Sequence changes in a 69-residue minibinder against an Aspergillus MADS-box domain-containing protein

The target is a MADS-box domain-containing protein from Aspergillus; the sequence shown may be one domain of it.

Target sequence: MTTNQEKRQRKNERSRFKRRSDRLLEYGDEFGKLFDSKVYLLVQSQEGDLTIYNNRSENEWPPSQSEFPGPSEHRNPQNIGQGGRRPRSKFEKKKVQLLSYANEFAHQFSAKIYFAIQCRTGYTIIYNSSSSRRWPPSKKQVKSLVPFAKRRSPQDFDGSPDLPSGNQPTQLVGL

Starting binder, the first parent sequence: SEEEERETIREAREYLKSGELSDVHEGMEIIIDIKNPKVKRAIKRYLRKYVAKHPELKELYDYFMKRHG

Backbone model:
Amino acid sequence: MTTNQEKRQRKNERSRFKRRSDRLLEYGDEFGKLFDSKVYLLVQSQEGDLTIYNNRSENEWPPSQSEFPGPSEHRNPQNIGQGGRRPRSKFEKKKVQLLSYANEFAHQFSAKIYFAIQCRTGYTIIYNSSSSRRWPPSKKQVKSLVPFAKRRSPQDFDGSPDLPSGNQPTQLVGL
Amino acid sequence: SEEEERETIREAREYLKSGELSDVHEGMEIIIDIKNPKVKRAIKRYLRKYVAKHPELKELYDYFMKRHG
């Protein structure tokens, strides 16, 4: 069924997805560094490929979903535009940037996004792009998927010289 | 400077007076970064009184005081 042209188009779409997924992880990593926050981020492609970012050990972050300490802000595609208030601080500006990017990424690529961020104060931000009962996977399910998942951490974003110099990421349209 | 300190105190109290959770978080972030211990204690006392009137903030307050008290 698949022609050479269709195979090339699919490969190009996967490459674009990868670049833009890496940008999302960069925003999450940046947020964690700027605000000394614990950041857990899941990206699942339309094909089911899972990428996991965590800037802490699995024993420290995240807890099981029912065990998040303190009050949490829960965002999803249906409520992400609510409030309408202009962000007043660097923290709110970066929070809105991350949430908006994650939400638009999920829509653009039909991807599933979940993140959980705990701030120094204990304030927790949770975004979930999907109402599917199978998303996000539990900690147990994630552990069973680790051999097949791409794992990312702050070390991947420290400016390693191993990155190809000629590889320029395409800017996201509409950002 | 004393002017910067007064503005910091005012900003923290403004955030804490809001009913919104994210603003209370912002006020708590300011408290964490205060270096003057007398000022820090004064705003922590304000926060304690505020939380006493807002039981929904109890878990966040307990977490915060355990780590930053």

All structures and all binding effects described here are computed by a model; none has been measured.

The reading for E20A + F64L is a probable loss in affinity, predicted to be large, and the parent sequence is retained. In the parent, the binder's E20 sits in a loop and only grazes the target's R85, while F64, on helix 4, lies against the target's T121. The mutant has no binding arrangement that the model trusts, so there are no new contacts to compare. Loss of the bulky aromatic ring at 64 may contribute, but the two substitutions are not separated.

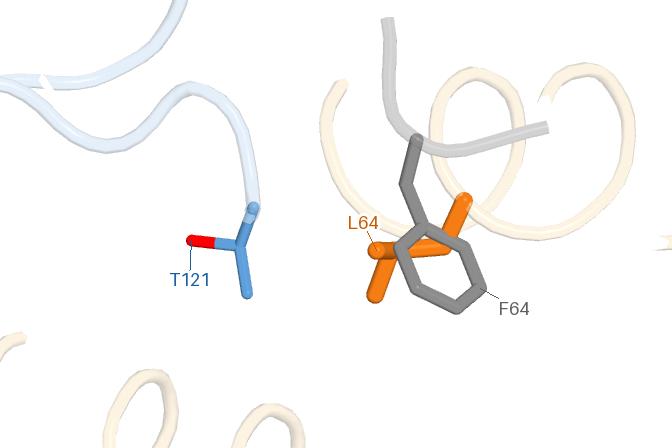
Close-up of F64L beside the target's T121, with the old side chain in gray, the new one in orange and the target's residue in blue. Each close-up shows one of several predicted models, with close polar atoms joined by dashes; some don't hold up in repeat predictions, and the text doesn't count them.

The predicted outcome of L21Y + F64Y for engagement of the target is a large loss, and the parent sequence stays in place. L21, on helix 2, rests against the target's P71, S72 and Y123, and F64 again covers T121. Both substitutions put a phenol into these contacts, and the modelled complex is no longer reliable. One possible reason is that the added hydroxyls sit poorly in contacts previously made by purely nonpolar side chains. Which substitution matters more is unknown.

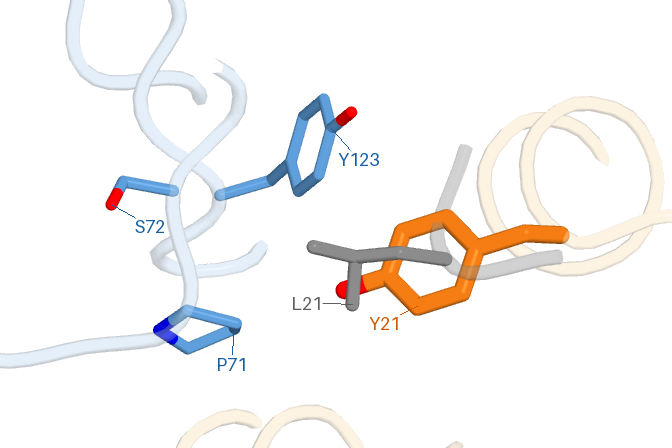
Close-up of L21Y with the target's P71, S72 and Y123.

Carrying E26R + E56K, the binder is predicted to bind worse than the parent sequence, which is kept. E26, on helix 2, hydrogen-bonds to the target's S89 and touches F91, with the like-charged E92 nearby. R26 keeps only the F91 contact. E56, on helix 4, has a marginal contact with P71, and K56 has no lasting one. Reversing the charge at 26 might be expected to ease repulsion from E92, but losing the S89 hydrogen bond probably costs more.

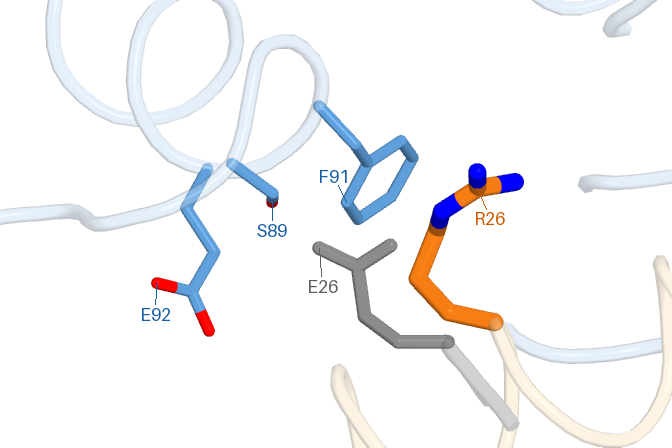
Close-up of E26R with the target's S89, F91 and E92.

The reading for Y15L + H25N is a probable gain in affinity, and this mutant becomes the parent sequence. On helix 1, Y15 makes only slight contact with the target's S89, whereas L15 lies against R88. On helix 2, H25 touches F91, C119, T121 and Y123 and hydrogen-bonds to T121; the smaller N25 keeps that hydrogen bond and the contact with Y123 but gives up F91 and C119. Elsewhere, E11 reaches R88 and the side chain of E26 gains a hydrogen bond to the backbone of S89, while L21 loses P71 and Y123 and S22 loses Y123. The gain may reflect the better-placed nonpolar side chain at 15, though the pair was tried only together.

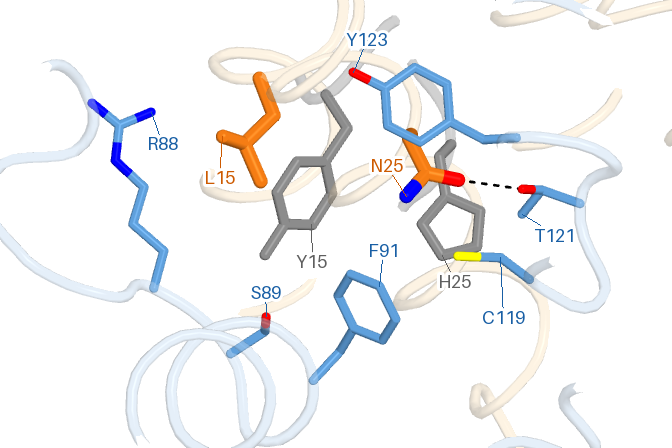
Close-up of H25N and Y15L with the target's R88, S89, F91, C119, T121 and Y123.

The predicted outcome of L15Q for engagement of the target is a large loss, and L15 is retained. As a single substitution, this one isolates position 15. The leucine's contact with the target's R88 disappears, and Q15 hydrogen-bonds to E92 instead. At the same time the neighbouring E26 turns to a salt bridge with K95 and gives up its contacts with S89, including the hydrogen bonds. The new polar contacts apparently do not repay the loss of a nonpolar side chain at 15 and of the S89 interactions.

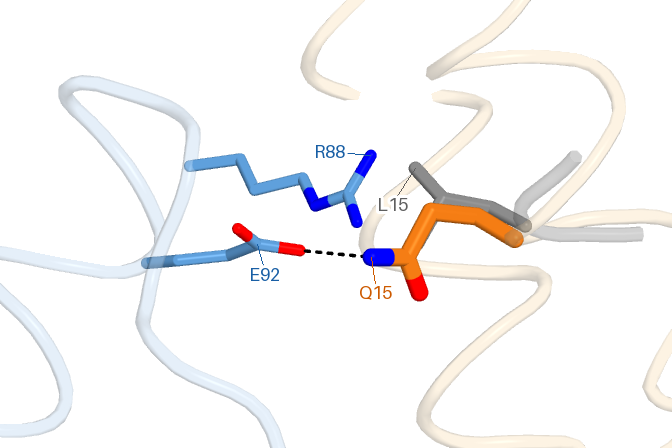
Close-up of L15Q with the target's R88 and E92.

Carrying E29Y + L60E, the binder is predicted to bind far worse than the parent sequence, which remains unchanged. E29, on helix 2, forms a salt bridge with the target's R120 and also touches F91 and T121. L60, on helix 4, covers P71, G122 and Y123. The mutant removes a negative charge facing an arginine and places another on a largely nonpolar patch, and no trustworthy complex results. Both changes look unfavourable on charge grounds, but their shares cannot be divided.

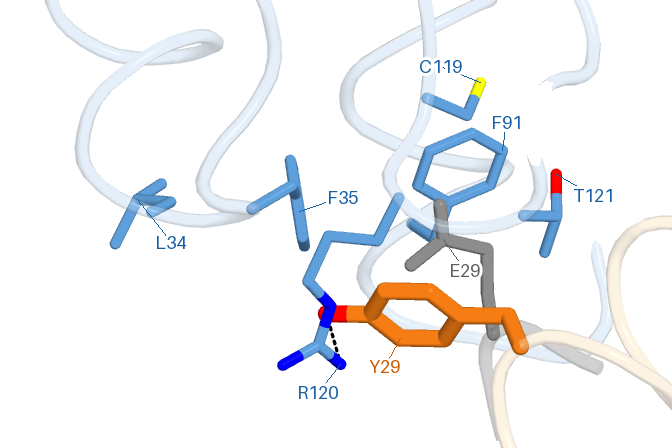
Close-up of E29Y with the target's L34, F35, F91, C119, R120 and T121.

The reading for E26D + D33M is a probable loss in affinity, again predicted to be large, and the parent sequence is kept. D26 retains the acid but is one carbon shorter; it gains a salt bridge with the target's K95 and loses every contact with S89. D33, also on helix 2, exchanges its salt bridge with R120 for a nonpolar contact between M33 and F35. Shortening one acid and neutralizing another both remove polar contacts, which is a plausible reason for the result, without showing which matters more.

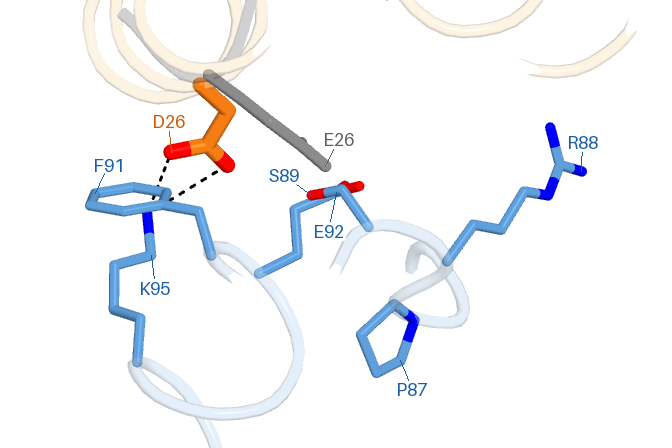
Close-up of E26D with the target's P87, R88, S89, F91, E92 and K95.

The predicted outcome of F64L + H68Y for engagement of the target is a loss, and the parent sequence is retained. Both positions lie on helix 4. F64 covers the target's T121, and the side chain of H68 hydrogen-bonds to the backbone of R120. In the mutant neither position holds a lasting contact, and the nearby Y63 loses its hydrogen bond to Q118. L64 offers less surface than the aromatic ring, and Y68 does not replace the histidine's hydrogen bond, so either change could be responsible.

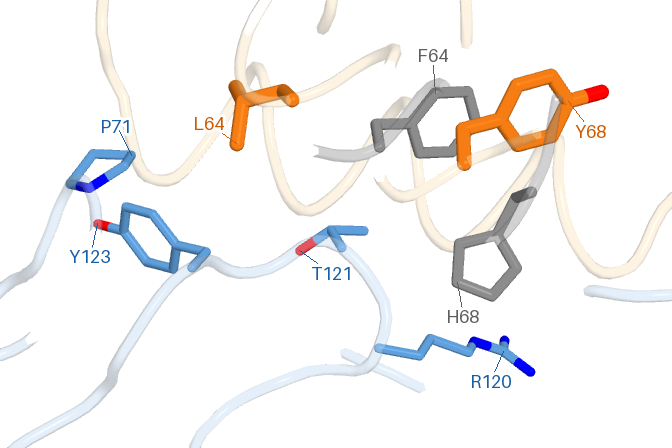
Close-up of H68Y and F64L with the target's P71, R120, T121 and Y123.

Carrying L60F, the binder is predicted to bind better than the previous parent sequence, and F60 is carried forward. On helix 4, L60 touches the target's P71, G122 and Y123; F60 keeps P71 and Y123 and takes up T121 in place of G122. The contacts change only modestly. The likely reason is that a larger aromatic side chain suits this nonpolar patch, which already includes an aromatic residue, Y123.

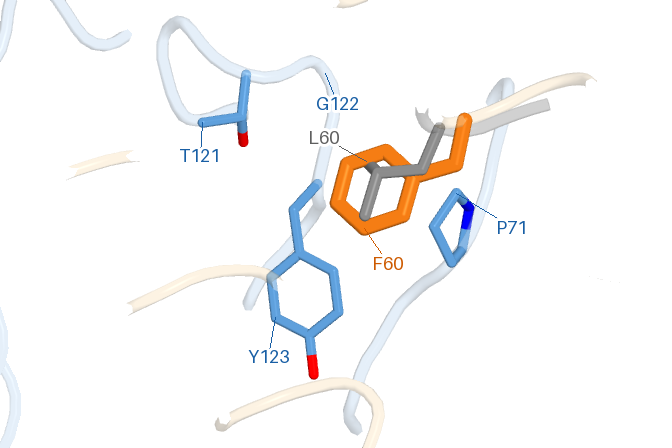
Close-up of L60F with the target's P71, T121, G122 and Y123.

The reading for H68Q is a probable loss in affinity, and H68 stays in the parent sequence. This single substitution isolates the position. The histidine's hydrogen bond to the backbone of the target's R120 is gone, and Q68 settles on no target residue. Glutamine can also form hydrogen bonds, so polarity alone does not appear to be enough here; the differing size and shape of the side chain may matter.

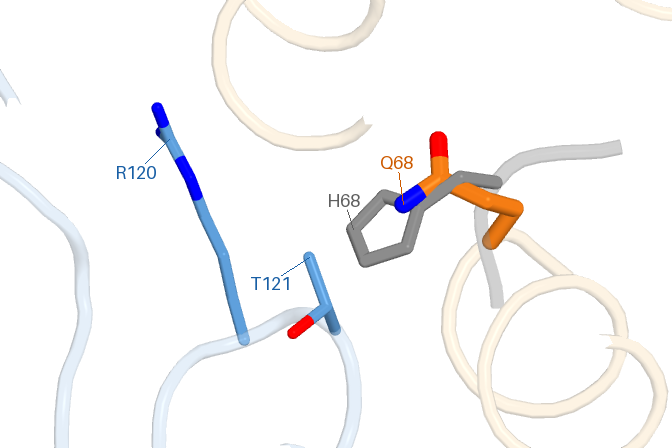
Close-up of H68Q with the target's R120 and T121.

The predicted outcome of S22I + F60D for engagement of the target is a large loss, and neither substitution is kept. At S22, on helix 2, the binder's backbone hydrogen-bonds to the target's Y123; with I22 that bond is lost and the side chain meets E73 instead. D60 keeps contact with P71 but loses T121 and Y123, and M28 also moves off T121. A charged side chain at 60 seems poorly matched to a nonpolar patch, while a greasy one at 22 ends up beside an acid.

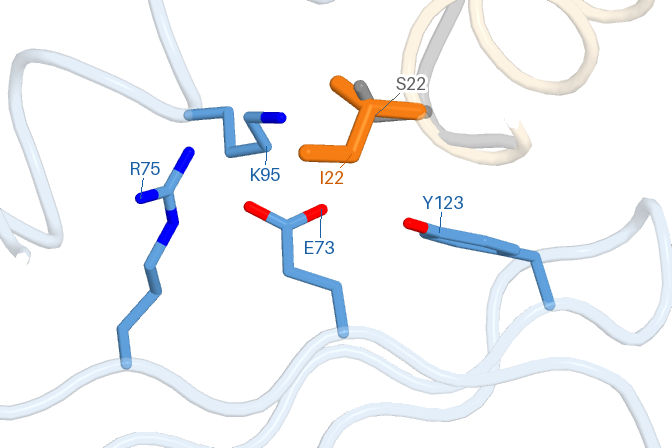
Close-up of S22I with the target's E73, R75, K95 and Y123.

Carrying E11D + I34T, the binder is predicted to bind better than the earlier parent sequence, and both substitutions are carried forward. On helix 1, E11 has only a slight contact with the target's R88, and the shorter D11 lies more fully against it. Residue 34, in a loop, touches nothing on the target before or after. Keeping a negative charge near an arginine is sensible chemistry, but the contacts do not reveal whether I34T contributes.

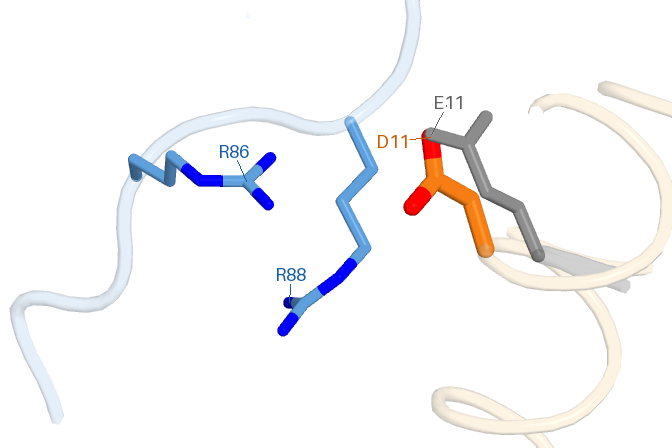
Close-up of E11D with the target's R86 and R88.

The reading for D23E + E26N is a probable loss in affinity, and the parent sequence is unchanged. D23, on helix 2, forms a salt bridge with the target's R85; the longer E23 instead comes near the like-charged E92, although E14 picks up a salt bridge with R85. N26 keeps contact with E92 but loses the hydrogen bonds to S89 and to the backbone of R88 and S89. The shorter side chain at 26 probably cannot maintain them, and the effect of each substitution remains unresolved.

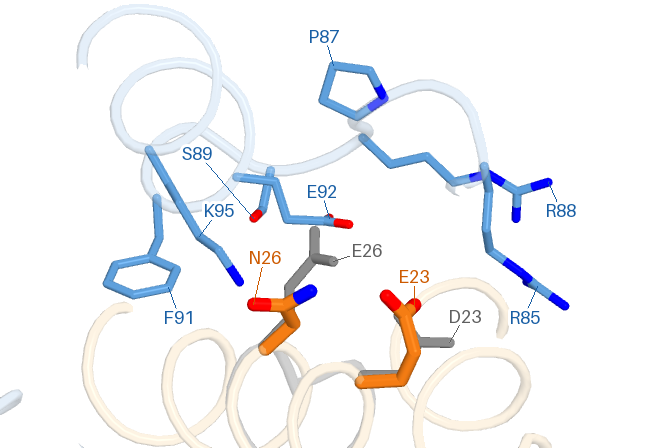
Close-up of E26N and D23E with the target's R85, P87, R88, S89, F91, E92 and K95.

The predicted outcome of E26Q + H68Y for engagement of the target is a large loss, and the parent sequence is retained. Q26 is close in size to glutamate and preserves its listed hydrogen bonds and contacts with the target's R88, S89 and E92, without the negative charge. Y68 only brushes R120 and lacks the histidine's hydrogen bond to that residue's backbone. The contacts therefore point towards position 68, but they do not fully explain the size of the loss, and a cost from neutralizing E26 remains possible.

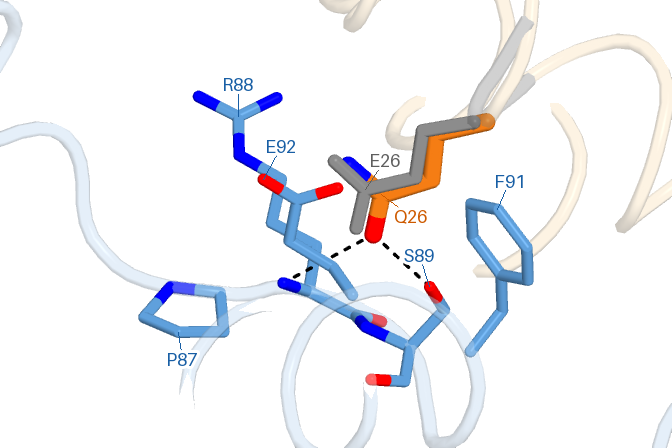
Close-up of E26Q with the target's P87, R88, S89, F91 and E92.

Carrying E26M, the binder is predicted to bind far worse than the parent sequence, and E26 is kept. Here position 26 is tested alone. M26 still touches the target's E92, but all hydrogen bonds to R88 and S89 are lost; E29 also loses its contact with the side of R120, and I30 its contact with S89. Methionine has similar length but cannot replace the glutamate's polar interactions, which is the probable reason for the loss.

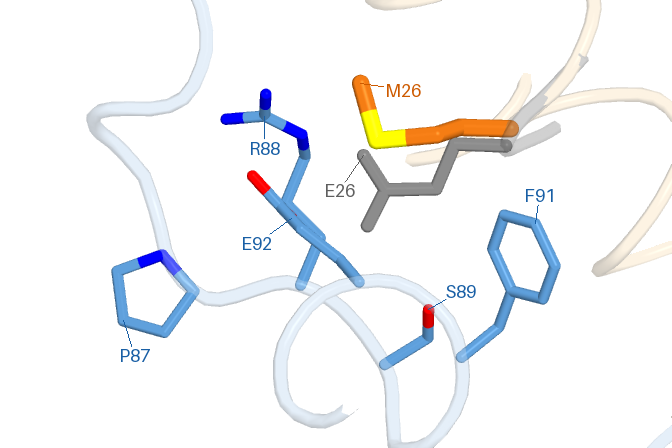
Close-up of E26M with the target's P87, R88, S89, F91 and E92.

The reading for D11V + M28N is a probable loss in affinity, predicted to be large, and the parent sequence remains. D11 lies against the target's R88, and M28, on helix 2, covers T121. V11 removes a negative charge beside an arginine, and N28 replaces a long nonpolar side chain with a short polar one. Either could weaken the interface, but the model gives no dependable complex from which to judge them.

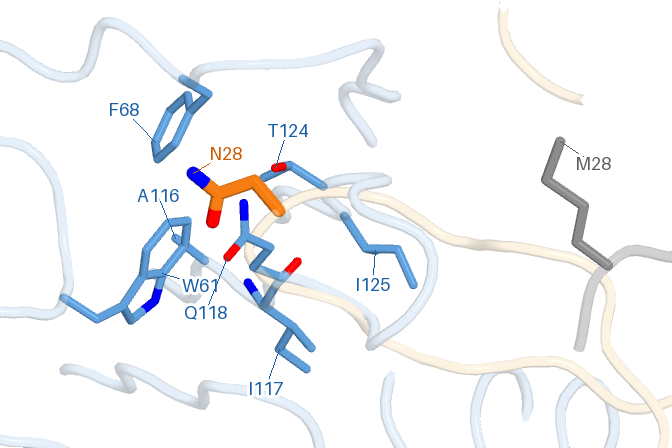
Close-up of M28N laid onto the earlier design's pose, with the target's W61, F68, A116, I117, Q118, T124 and I125.

The predicted outcome of L15P for engagement of the target is a large loss, and L15 is retained. P15 makes no lasting contact with the target, so the one with R88 disappears, and E26 loses its hydrogen bond to the backbone of R88. L21 gains a contact with P71, which does not compensate. Proline is a poor fit within a helix, so disturbance of helix 1 is a likely reason.

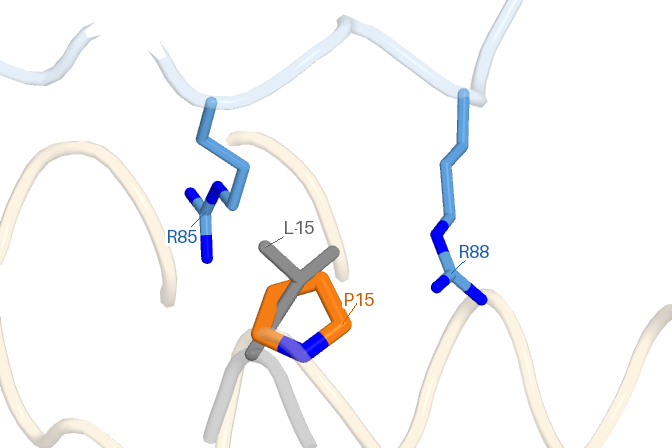
Close-up of L15P with the target's R85 and R88.

The best design overall combines E11D, Y15L, H25N, I34T and L60F, and is predicted to bind far better than the starting binder.

Final binder sequence: SEEEERETIRDARELLKSGELSDVNEGMEIIIDTKNPKVKRAIKRYLRKYVAKHPELKEFYDYFMKRHG

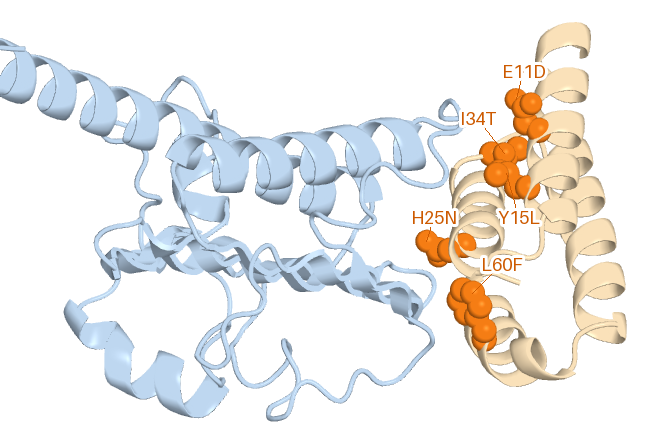
The whole final complex, with the target in pale blue, the binder in pale orange and the side chains that differ from the start as orange spheres.

Taken together, the predictions favor a binder that sets acids against the target's arginines and nonpolar side chains against its P71, T121 and Y123. The best-supported positions are those tested alone. At 15, leucine is favored; glutamine and proline are both predicted to cost a great deal. At 26, glutamate is favored for its hydrogen bonds to S89 and to the backbone of R88 and S89, even with E92 nearby. Methionine fails there alone, and arginine, aspartate, asparagine and glutamine fare no better in combination with other changes. At 68, histidine is favored: glutamine loses its hydrogen bond to the backbone of R120, as does tyrosine in paired mutants. At 60, phenylalanine is preferred to leucine, while acids there appear only in losing pairs.

Other preferences are less certain. Phenylalanine at 64 and methionine at 28 cover T121, and their replacements were tried only alongside other changes. The same caution applies to the acids at 23, 29 and 33, which pair with R85 or R120, to D11 beside R88, and to N25, which hydrogen-bonds to T121. The predictions advise against giving up the polar contacts around S89 and R120, placing charge on the patch around P71 and Y123, or putting proline in helix 1 at position 15. A newly gained contact is not sufficient evidence of improvement: several losing mutants gain one while giving up others.